Engineer: We start with an antibody Fv against a Photorhabdus protein containing a cyanophage baseplate Pam3 plug gp18 domain.

Target: MAGIVEIPLSPINQQFDVQLDGINYKMKLIWRDIAGWILDIMTSDSEPIVTGLPLIFGANLLEQYRHLGFNGSLIFYGDINQEKPLRSNLGEEDKLYFITN

Starting design: VH: QVQLVQSGAEVKKPGASVKVSCKASGYTYDVYLIHWVRQAPGQGLEWMGYILPIVGFTNYHQNFKDRVTMTRDTSISTAYMELSRLRSDDTAVYYCARTEVQKRGKKLEEPWGQGTTVTVSS VL: DIVMSQSPSSLSASVGDRVTITCKSSQSDGNSRLYAIRAAWYQQKPGKSPKLLIYWLSTLASGVPDRFSGSGSGTDFTLTISSLQPEDFATYYCQQRYYSTTFGQGTKLEIK

In silico complex, binder last:
């Protein structure tokens, strides 16, 4: 049945390789003062796939991008009492999960 | 060890709804999936969907998405599956199963409930 | 949707036999290696809940004896039991987790 994994993050601007459902990607996270944490997803060769994804709580971040062949759901969860995530909570209280199909 | 205990057998008429519960006992993490799988008499297993209880996020199989609702009450460690507009071919045993966050180097445990028999007959 | 076809649908074997059950996925769009990597196998005895045997193609679940093994590539997966024991007579289901969670129709393993 479908599995769930945590994507480890730190509260810094970062770029790293990640494997989602056996496919290698690159992820980039940039803090923007008004918008919060912004996620870009790229191929292993750094070609853009999805850019400008805000990390918002509780929703599938990939819902609008099902046509791009992602085989799972990307869920950001943390302090739901915050209207938007705090910069310092990334990877601590606020965690990113991938749920495979 | 986590144990999953499901609600008792149900007999329903066509057009009705059924709601099956699945209660976890023992130690549980906050981050896990609850899957629902059914099995018609003499048939194989059919995956219906999952819920992520910490958020309430659900993912339903296309064949059930218009008729199934999965919910939870985290205060009592219980997940629910409701199937509406029942038909005779919904007669099956309904199972819940729990999947924890997968970690490298740790062998997976996947506890299942005992099953709930739902009979749909006129 | 993905259709998972198991072969055979039933077989009879004796204690000590080596048996092989195969499973094939109907869909192969994307990376066919991912279909094999995501394979799982379940055991079910009459009147009991299914039990996970193997996940990620070849990884044994907790408490599963090493006479069970999984292998495969592309859309083809195989469960092997190297030396049947009396407790191994059951129905076996393959599962594929690429795009959706789908079970095979089952293989009933009976004592000869």
């Amino acid at each position: 049945m479908a599995g769930i994994v945590e994507i480890p993050l730190s509260p810094i601007n970062q770029q790293f390789d990640v494997q989602l459902d056996g496919i290698n990607y690159k992820m980039k996270l940039i803090w923007r003062d008004i918008a919060g944490w912004i996620l870009d997803i790229m191929t292993s060769d750094s070609e853009p796939i999805v850019t400008g994804l805000p990390l918002i709580f509780g929703a599938n971040l990939l819902e609008q991008y099902r046509h791009l062949g992602f085989n799972g759901s990307l869920i950001f969860y943390g302090d739901i009492n915050q209207e938007k995530p705090l910069r310092s909570n990334l990877g601590e209280e606020d965690k990113l999960y991938f749920i495979t199909n | 060890q986590v144990q999953l205990v499901q609600s008792g057998a149900e007999v329903k008429k066509p057009g009705a709804s059924v709601k099956v519960s699945c209660k976890a006992s023992g130690y549980t993490y906050d981050v896990y999936l609850i899957h629902w799988v059914r099995q018609a008499p003499g048939q194989g297993l059919e995956w219906m969907g999952y819920i992520l209880p910490i958020v309430g996020f659900t993912n339903y199989h296309q064949n059930f998405k218009d008729r199934v609702t999965m919910t939870r009450d985290t205060s009592i460690s219980t997940a629910y599956m409701e199937l509406s507009r029942l038909r005779s071919d919904d007669t099956a045993v309904y199972y819940c199963a729990r999947t924890e966050v997968q970690k490298r180097g740790k062998k997976l445990e996947e506890p299942w409930g005992q099953g709930t028999t739902v009979t749909v007959s006129s | 949707d993905i259709v998972m076809s198991q072969s055979p649908s039933s077989l009879s074997a004796s204690v000590g036999d080596r048996v092989t059950i195969t499973c094939k996925s109907s869909q192969s769009d994307g990376n066919s290696r991912l279909y094999a990597i995501r394979a799982a196998w379940y055991q079910q005895k009459p009147g009991k809940s299914p039990k996970l045997l193997i996940y990620w193609l070849s990884t044994l679940a907790s408490g599963v004896p090493d006479r069970f093994s999984g292998s495969g590539s592309g859309t083809d997966f195989t469960l092997t039991i190297s030396s049947l024991q009396p407790e191994d007579f059951a129905t076996y289901y393959c599962q594929q987790r690429y795009y959706s969670t789908t079970f095979g129709q089952g293989t009933k393993l009976e004592i000869k």

How does it sit?

Analyst: Numbering sequentially along each chain, target Met1 nestles between VH and VL, against VH His35, Trp47, Glu110 and Trp112, with its backbone hydrogen-bonded to VL Tyr42, Gln95 and Arg97. The VH loops cover target strand residues Ile4, Ile75, Tyr77, Tyr97 and Ile99, while VL Arg38 forms a salt bridge with target Asp21. Both the structures and the effects of substitutions are inferred from computed predictions, not measured.

Engineer: What does VH p.Val101Trp with VL p.Gln95Phe/p.Arg97Trp/p.Tyr99Leu do?

Analyst: In silico it badly underperforms the parent sequence, our running best, and has no reliable pose. VL Gln95 and Arg97 in CDR-L3 both hydrogen-bond to target Met1. Large aromatics may crowd that site, though the four substitutions cannot be separated.

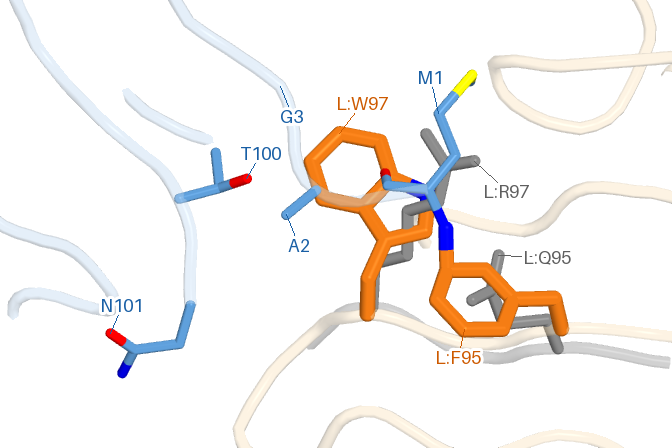
VL p.Gln95Phe/p.Arg97Trp, old side chains gray and new ones orange, with target Met1, Ala2 and Asn101 in blue. These views use one predicted model apiece and draw its polar contacts as dashes; the text goes by what most predictions agree on, which may be fewer bonds.

Engineer: And VH p.Phe57Asp with VL p.Ser100Arg?

Analyst: That is expected to hurt greatly. VH Phe57 in CDR-H2 lies against target Asn60, Ser73 and Ile75, whereas aspartate only grazes Ser73. VL position 100 loses its faint contact with target Asn101. Replacing a ring with a charge beside a hydrophobic patch plausibly contributes.

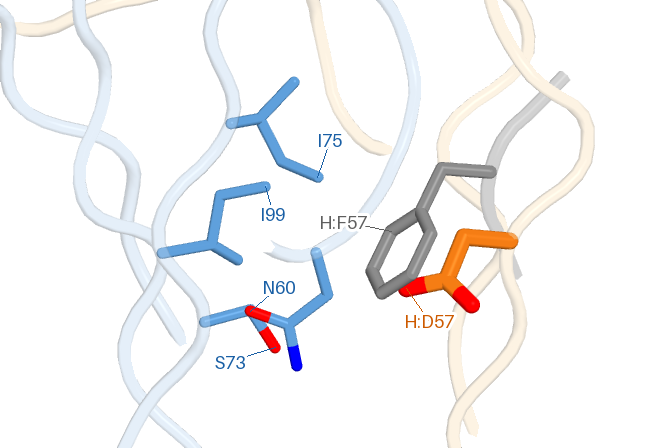
VH p.Phe57Asp with target Asn60, Ser73, Ile75 and Ile99.

Engineer: How about VH p.Ala97Tyr/p.Glu110Asn with VL p.Leu34Arg/p.Arg97Ile?

Analyst: The design underperforms severely in silico and cannot be placed with confidence. VH Ala97, VH Glu110 and VL Arg97 all border target Met1, so the pocket changes from several sides. Tyrosine may need more room than alanine leaves.

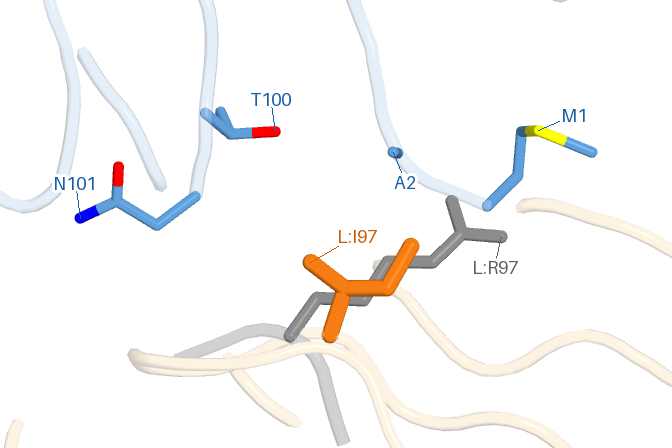
VL p.Arg97Ile with target Met1, Ala2, Thr100 and Asn101.

Engineer: What of VH p.Leu52Ile/p.Phe57Ile with VL p.Leu34Ile/p.Arg38Ser?

Analyst: It is expected to hurt. VH position 52 shifts from target Ile75 to Ile99, and VH Ile57 reaches target Ala59 instead of the ring's broader patch. VL Ile34 keeps target Ile23 but loses Gly22, and VL Ser38 gives up the salt bridge to target Asp21. Any of these could matter.

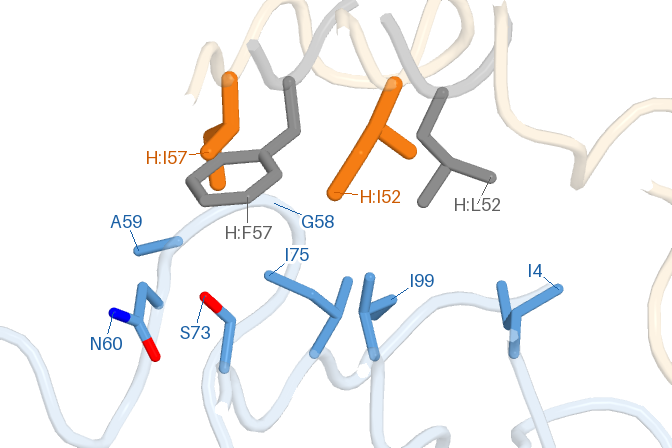
VH p.Leu52Ile/p.Phe57Ile with target Ala59, Asn60, Ile75 and Ile99.

Engineer: And VH p.Glu100Val with VL p.Arg38Leu?

Analyst: It comes out about level in silico, so the parent sequence stays. VL Leu38 rests against target Asp21 without pairing with its charge, and VL Arg97 takes over the salt bridge, perhaps compensating. VH position 100 only brushes target Ile4 either way.

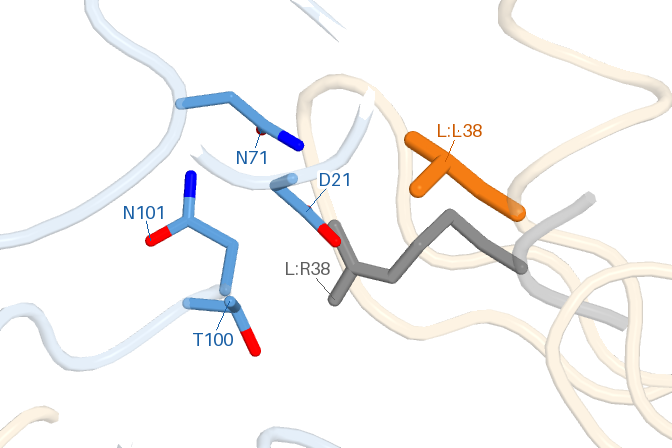
VL p.Arg38Leu with target Asp21, Asn71, Thr100 and Asn101.

Engineer: What happens with VH p.His35Phe/p.Thr99Ile and VL p.Gln95Met/p.Tyr98Asn?

Analyst: These are expected to hurt substantially, and no dependable pose emerges. VH His35 and VL Gln95 hydrogen-bond to the target backbone at Ala2 and Met1, respectively. Phenylalanine and methionine cannot reproduce those bonds, which may leave buried polar groups unsatisfied.

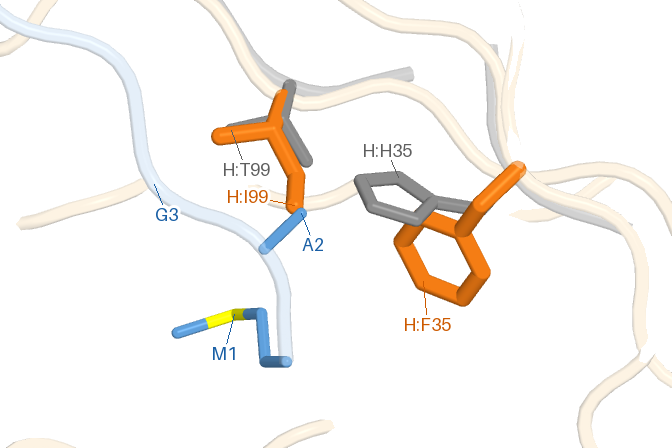
VH p.His35Phe/p.Thr99Ile with target Met1, Ala2 and Gly3.

Engineer: And VH p.Tyr50Trp/p.Phe57Ile with VL p.Arg97Ile/p.Thr101Ile?

Analyst: The predicted effect is neutral, and none is kept. VL Ile97 still touches target Met1 but loses the hydrogen bond, while VH Trp50 keeps target Ile99 and loses Ala2. VL Ile101 picks up that alanine, and VH Ile57 again meets target Ala59. New packing may offset the losses, so neither VH Phe57 nor VL Arg97 looks indispensable.

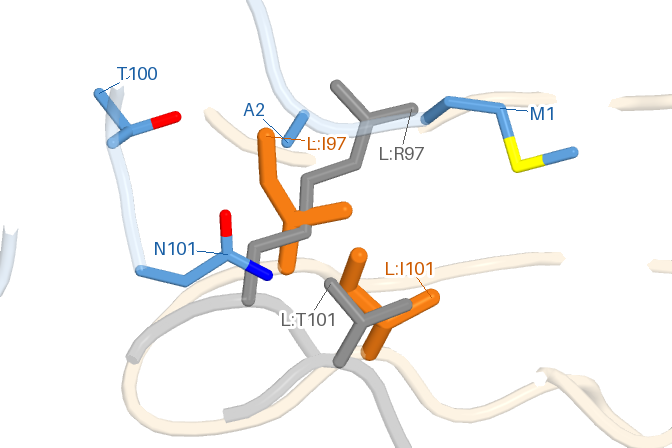
VL p.Arg97Ile/p.Thr101Ile with target Met1, Ala2, Thr100 and Asn101.

Engineer: How does VH p.Leu52Val/p.Glu100Asp/p.Glu110Asp with VL p.Arg38Met fare?

Analyst: It underperforms by a wide margin in silico, with its placement uncertain. Side chains shorten where VH Leu52 meets target Ile75 and VH Glu110 meets target Met1, and the charge facing target Asp21 disappears. Individually modest losses may add up.

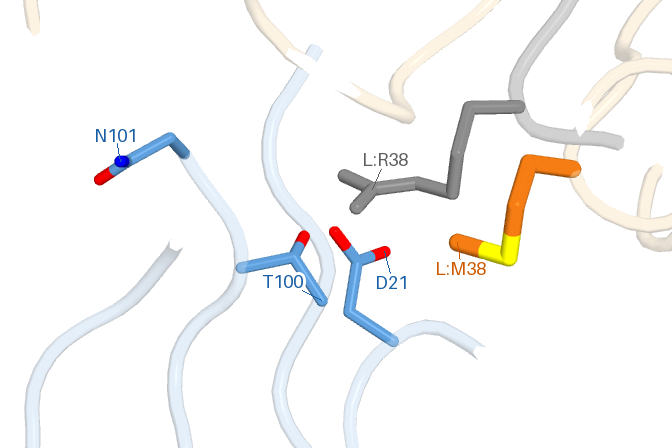
VL p.Arg38Met with target Asp21, Thr100 and Asn101.

Engineer: What about VH p.Gln102Arg with VL p.Leu34Asn?

Analyst: This design outperforms in silico and becomes the parent sequence. VH position 102 in CDR-H3 keeps its backbone-to-backbone hydrogen bond with target Ile4 but loses packing against Val5. VL Asn34 only skims target Ile23, where leucine covers Gly22 and Ile23. The gains lie elsewhere: VH Val37 meets target Met1, VH Leu52 reaches target Ile99, and VL Arg38 bonds to target Asp21's backbone. The Fv may settle differently, but neither substitution earns the credit alone.

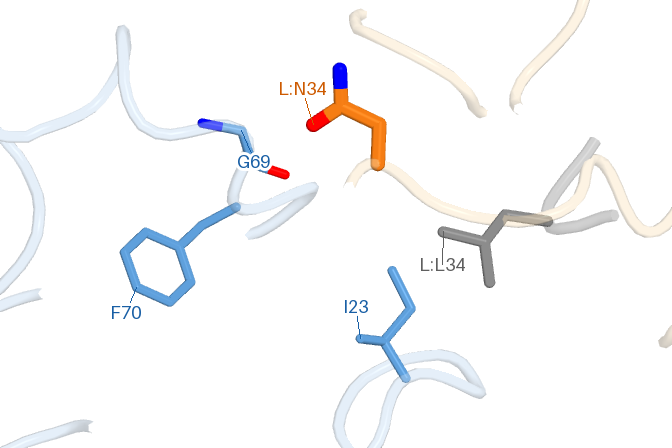
VL p.Leu34Asn with target Ile23, Gly69 and Phe70, the old binder superimposed on the new pose.

Engineer: From there, VH p.Val101Ile with VL p.Tyr99Leu?

Analyst: It roughly matches the parent sequence in silico and is not carried forward. The larger VH Ile101 adds target Tyr97 to its contacts with Ile4 and Val5. VL Leu99 keeps a backbone hydrogen bond to target Asn71 but loses the one to Asn101, and VL Arg97 loses its current salt bridge to target Asp21. The changes may cancel.

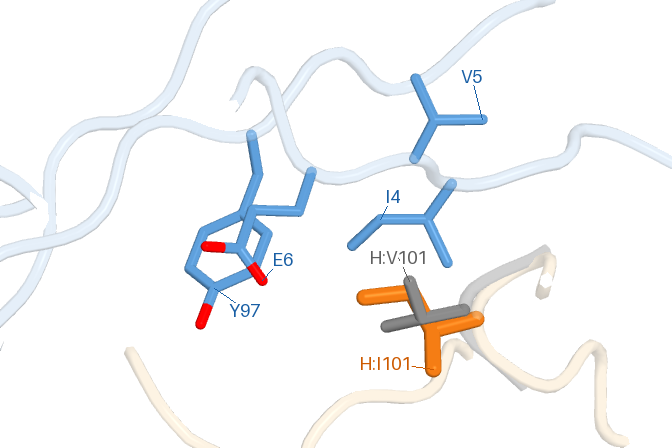
VH p.Val101Ile with target Ile4, Val5, Glu6 and Tyr97.

Engineer: And VH p.Phe57Leu/p.Glu110Ile with VL p.Arg33Asn/p.Tyr35Gly?

Analyst: The set is expected to hurt heavily, and leaves no trustworthy pose. It removes the VH ring beside target Ile75. VL Tyr35 has no consistent target contact, but glycine might loosen CDR-L1. The cause remains unresolved.

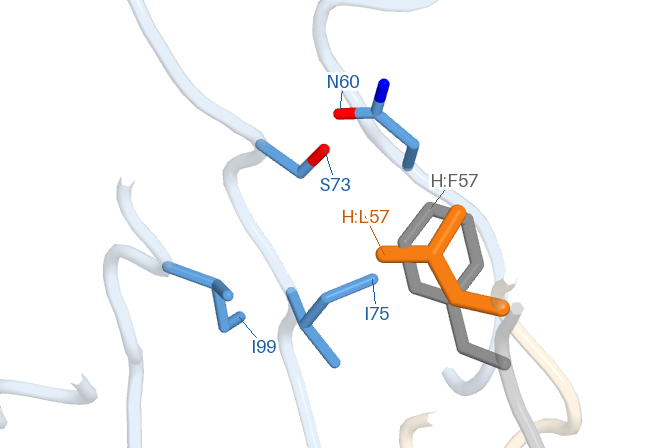
VH p.Phe57Leu with target Asn60, Ser73, Ile75 and Ile99.

Engineer: What does VH p.Glu100Gly with VL p.Arg97Asn give?

Analyst: A design that underperforms in silico. VL Asn97 preserves hydrogen bonds to target Asn71, Thr100 and Asn101, but loses the Asp21 salt bridge and Met1 packing. A longer side chain may matter here, or VH Gly100, still grazing target Ile4, may make CDR-H3 too flexible.

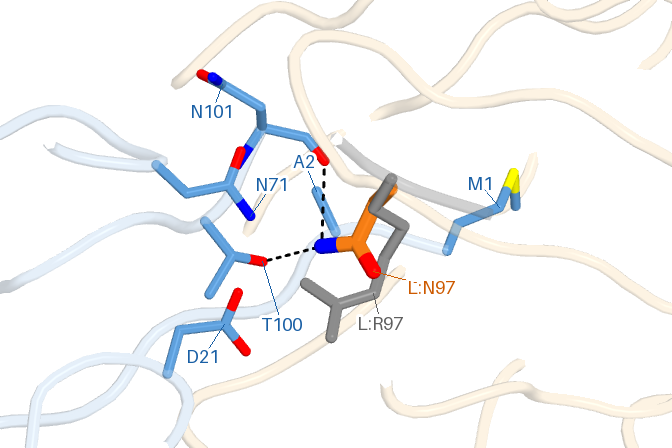
VL p.Arg97Asn with target Met1, Asp21, Asn71, Thr100 and Asn101.

Engineer: And VH p.Leu33Tyr/p.Glu100Ile?

Analyst: In silico it underperforms sharply, without a settled pose. VH Leu33 in CDR-H1 fits among target Ala2, Gly3, Ile4 and Ile99, whereas VH Glu100 is peripheral. Tyrosine may be too large for that niche, although its effect is not isolated.

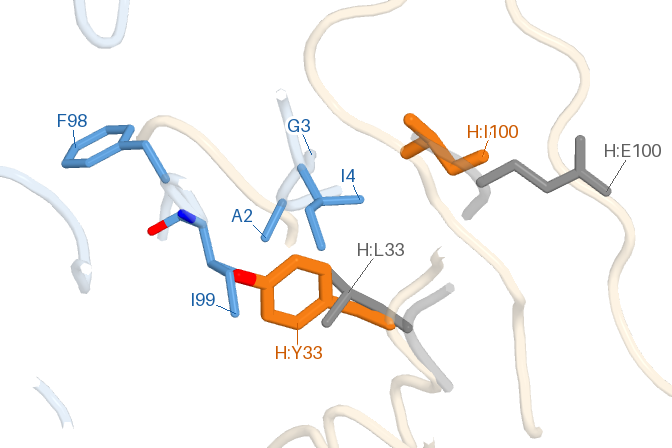
VH p.Leu33Tyr/p.Glu100Ile superimposed on the earlier pose, with target Ala2, Gly3, Ile4 and Ile99.

Engineer: How about VH p.Leu33Asn/p.Tyr50Phe/p.Leu52Asp with VL p.Arg33His?

Analyst: That is expected to hurt severely, and the pose is unreliable. All three original VH residues touch target Ile99. Asparagine and aspartate probably suit this nonpolar surface poorly, since burying them sheds water without supplying new hydrogen-bond partners.

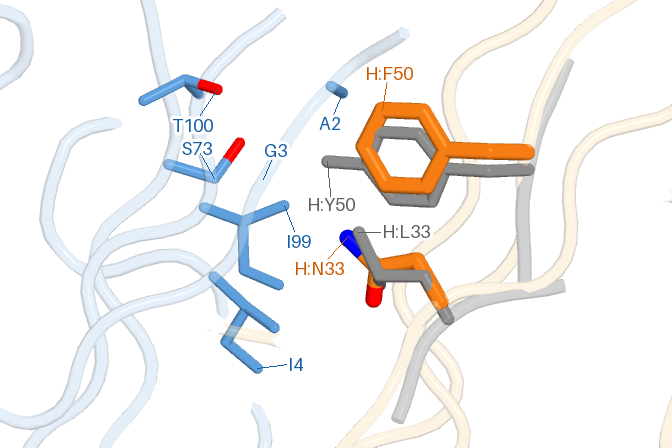
VH p.Leu33Asn/p.Tyr50Phe superimposed on the earlier pose, with target Ala2, Ile4, Ser73 and Ile99.

Engineer: What about VL p.Tyr35Arg/p.Trp56Val?

Analyst: It is about even in silico, leaving the parent sequence unchanged. Where tyrosine makes no lasting contact, VL Arg35 forms a salt bridge with target Asp21, lies against Ile23 and Asn71, and hydrogen-bonds to the backbone of Gly69 and Phe70. But VL Val56 in CDR-L2 gives up tryptophan's contacts with target Asp21 and Gly22, and VL Arg38 and Arg97 each lose a hydrogen bond. Gains and losses may balance.

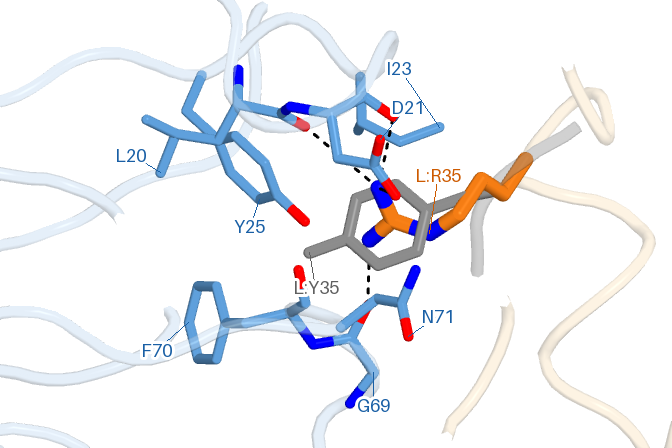
VL p.Tyr35Arg with target Asp21, Ile23, Gly69, Phe70 and Asn71.

Engineer: And VH p.Leu33Asn with VL p.Tyr99Leu?

Analyst: It greatly underperforms in silico, with no convincing placement. The VL substitution is tolerated alongside VH p.Val101Ile, so suspicion falls on VH Asn33. It is close to leucine in shape, suggesting that target Ile4 and Ile99 need a hydrophobic partner as well as a good fit.

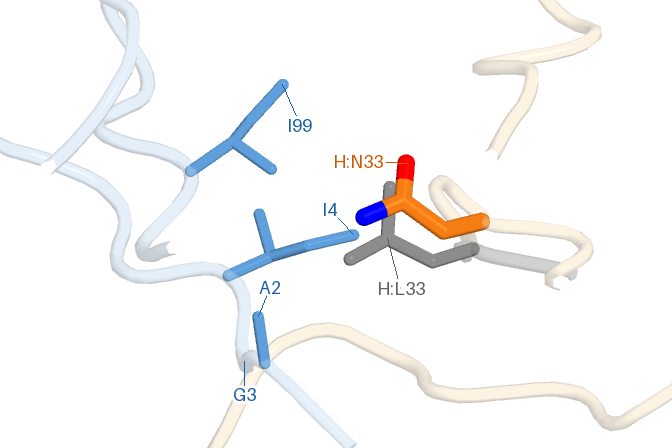
VH p.Leu33Asn with target Ala2, Gly3, Ile4 and Ile99.

Engineer: How does VH p.Thr99Val/p.Arg104Pro/p.Glu110Ile with VL p.Arg33Asn fare?

Analyst: It is expected to help, and all four enter the parent sequence. VH Ile110 sits against target Met1, which glutamate only grazes, and a nonpolar neighbour plausibly suits methionine better. VH Val99, like threonine, lightly touches target Ala2, Gly3 and Ile4, while VH Pro104 and VL Asn33 make no consistent contact. No single substitution can claim the gain: VH Ile110 and VL Asn33 also appear in the much poorer design carrying VH Leu57 and VL Gly35.

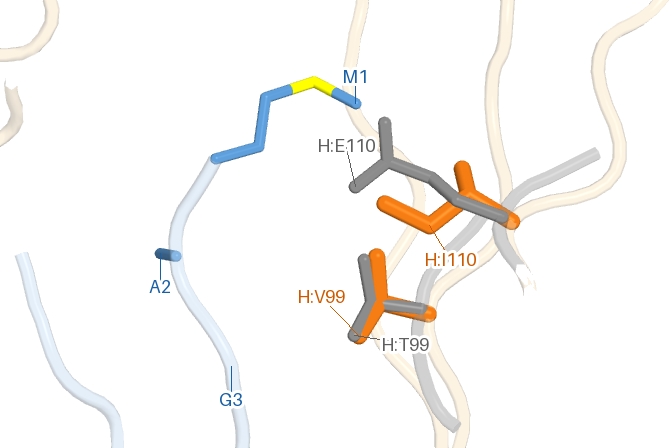
VH p.Thr99Val/p.Glu110Ile with target Met1, Ala2 and Gly3.

Engineer: And VH p.Lys106Glu with VL p.Ser100Gly?

Analyst: The pair underperforms in silico and is not kept. Neither position reliably touches the target before or after, so direct contacts do not explain it. Elsewhere, CDR-H3 gains contacts with target Glu6, while hydrogen bonds to target Tyr77 and Asn71 disappear, perhaps because the loops shift.

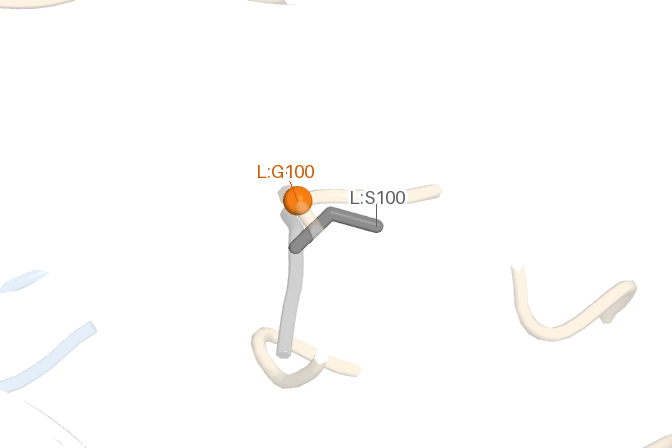
VL p.Ser100Gly, with no target residue near enough to be drawn.

Engineer: Which design is best overall?

Analyst: The one carrying VH p.Thr99Val/p.Gln102Arg/p.Arg104Pro/p.Glu110Ile and VL p.Arg33Asn/p.Leu34Asn. It far outperforms the starting design in silico, with a confidently predicted interface.

Final design: VH: QVQLVQSGAEVKKPGASVKVSCKASGYTYDVYLIHWVRQAPGQGLEWMGYILPIVGFTNYHQNFKDRVTMTRDTSISTAYMELSRLRSDDTAVYYCARVEVRKPGKKLEIPWGQGTTVTVSS VL: DIVMSQSPSSLSASVGDRVTITCKSSQSDGNSNNYAIRAAWYQQKPGKSPKLLIYWLSTLASGVPDRFSGSGSGTDFTLTISSLQPEDFATYYCQQRYYSTTFGQGTKLEIK

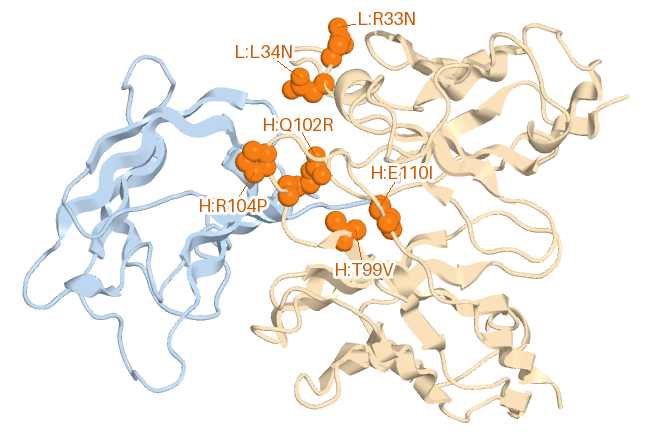
The whole final complex, target pale blue and binder pale orange, with side chains that differ from the start as orange spheres.

Engineer: So what does this target want from a binder?

Analyst: The predictions favor a largely nonpolar pocket for target Met1, lined by VH Trp47, Ile110 and Trp112, with VH His35, VL Tyr42 and VL Gln95 hydrogen-bonding to the target's N-terminal backbone. Over the target strands they favor hydrophobic side chains at VH positions 33, 50, 52, 57 and 101, most clearly leucine at 33, alongside the backbone pairing of VH Arg102 with target Ile4. Target Asp21 appears to want an arginine partner, supplied by VL position 38 or 97. They disfavor polar or charged replacements on the hydrophobic VH patch, and bulky aromatics crowded around target Met1 and Ala2. Because every design combines substitutions, these preferences remain inferences.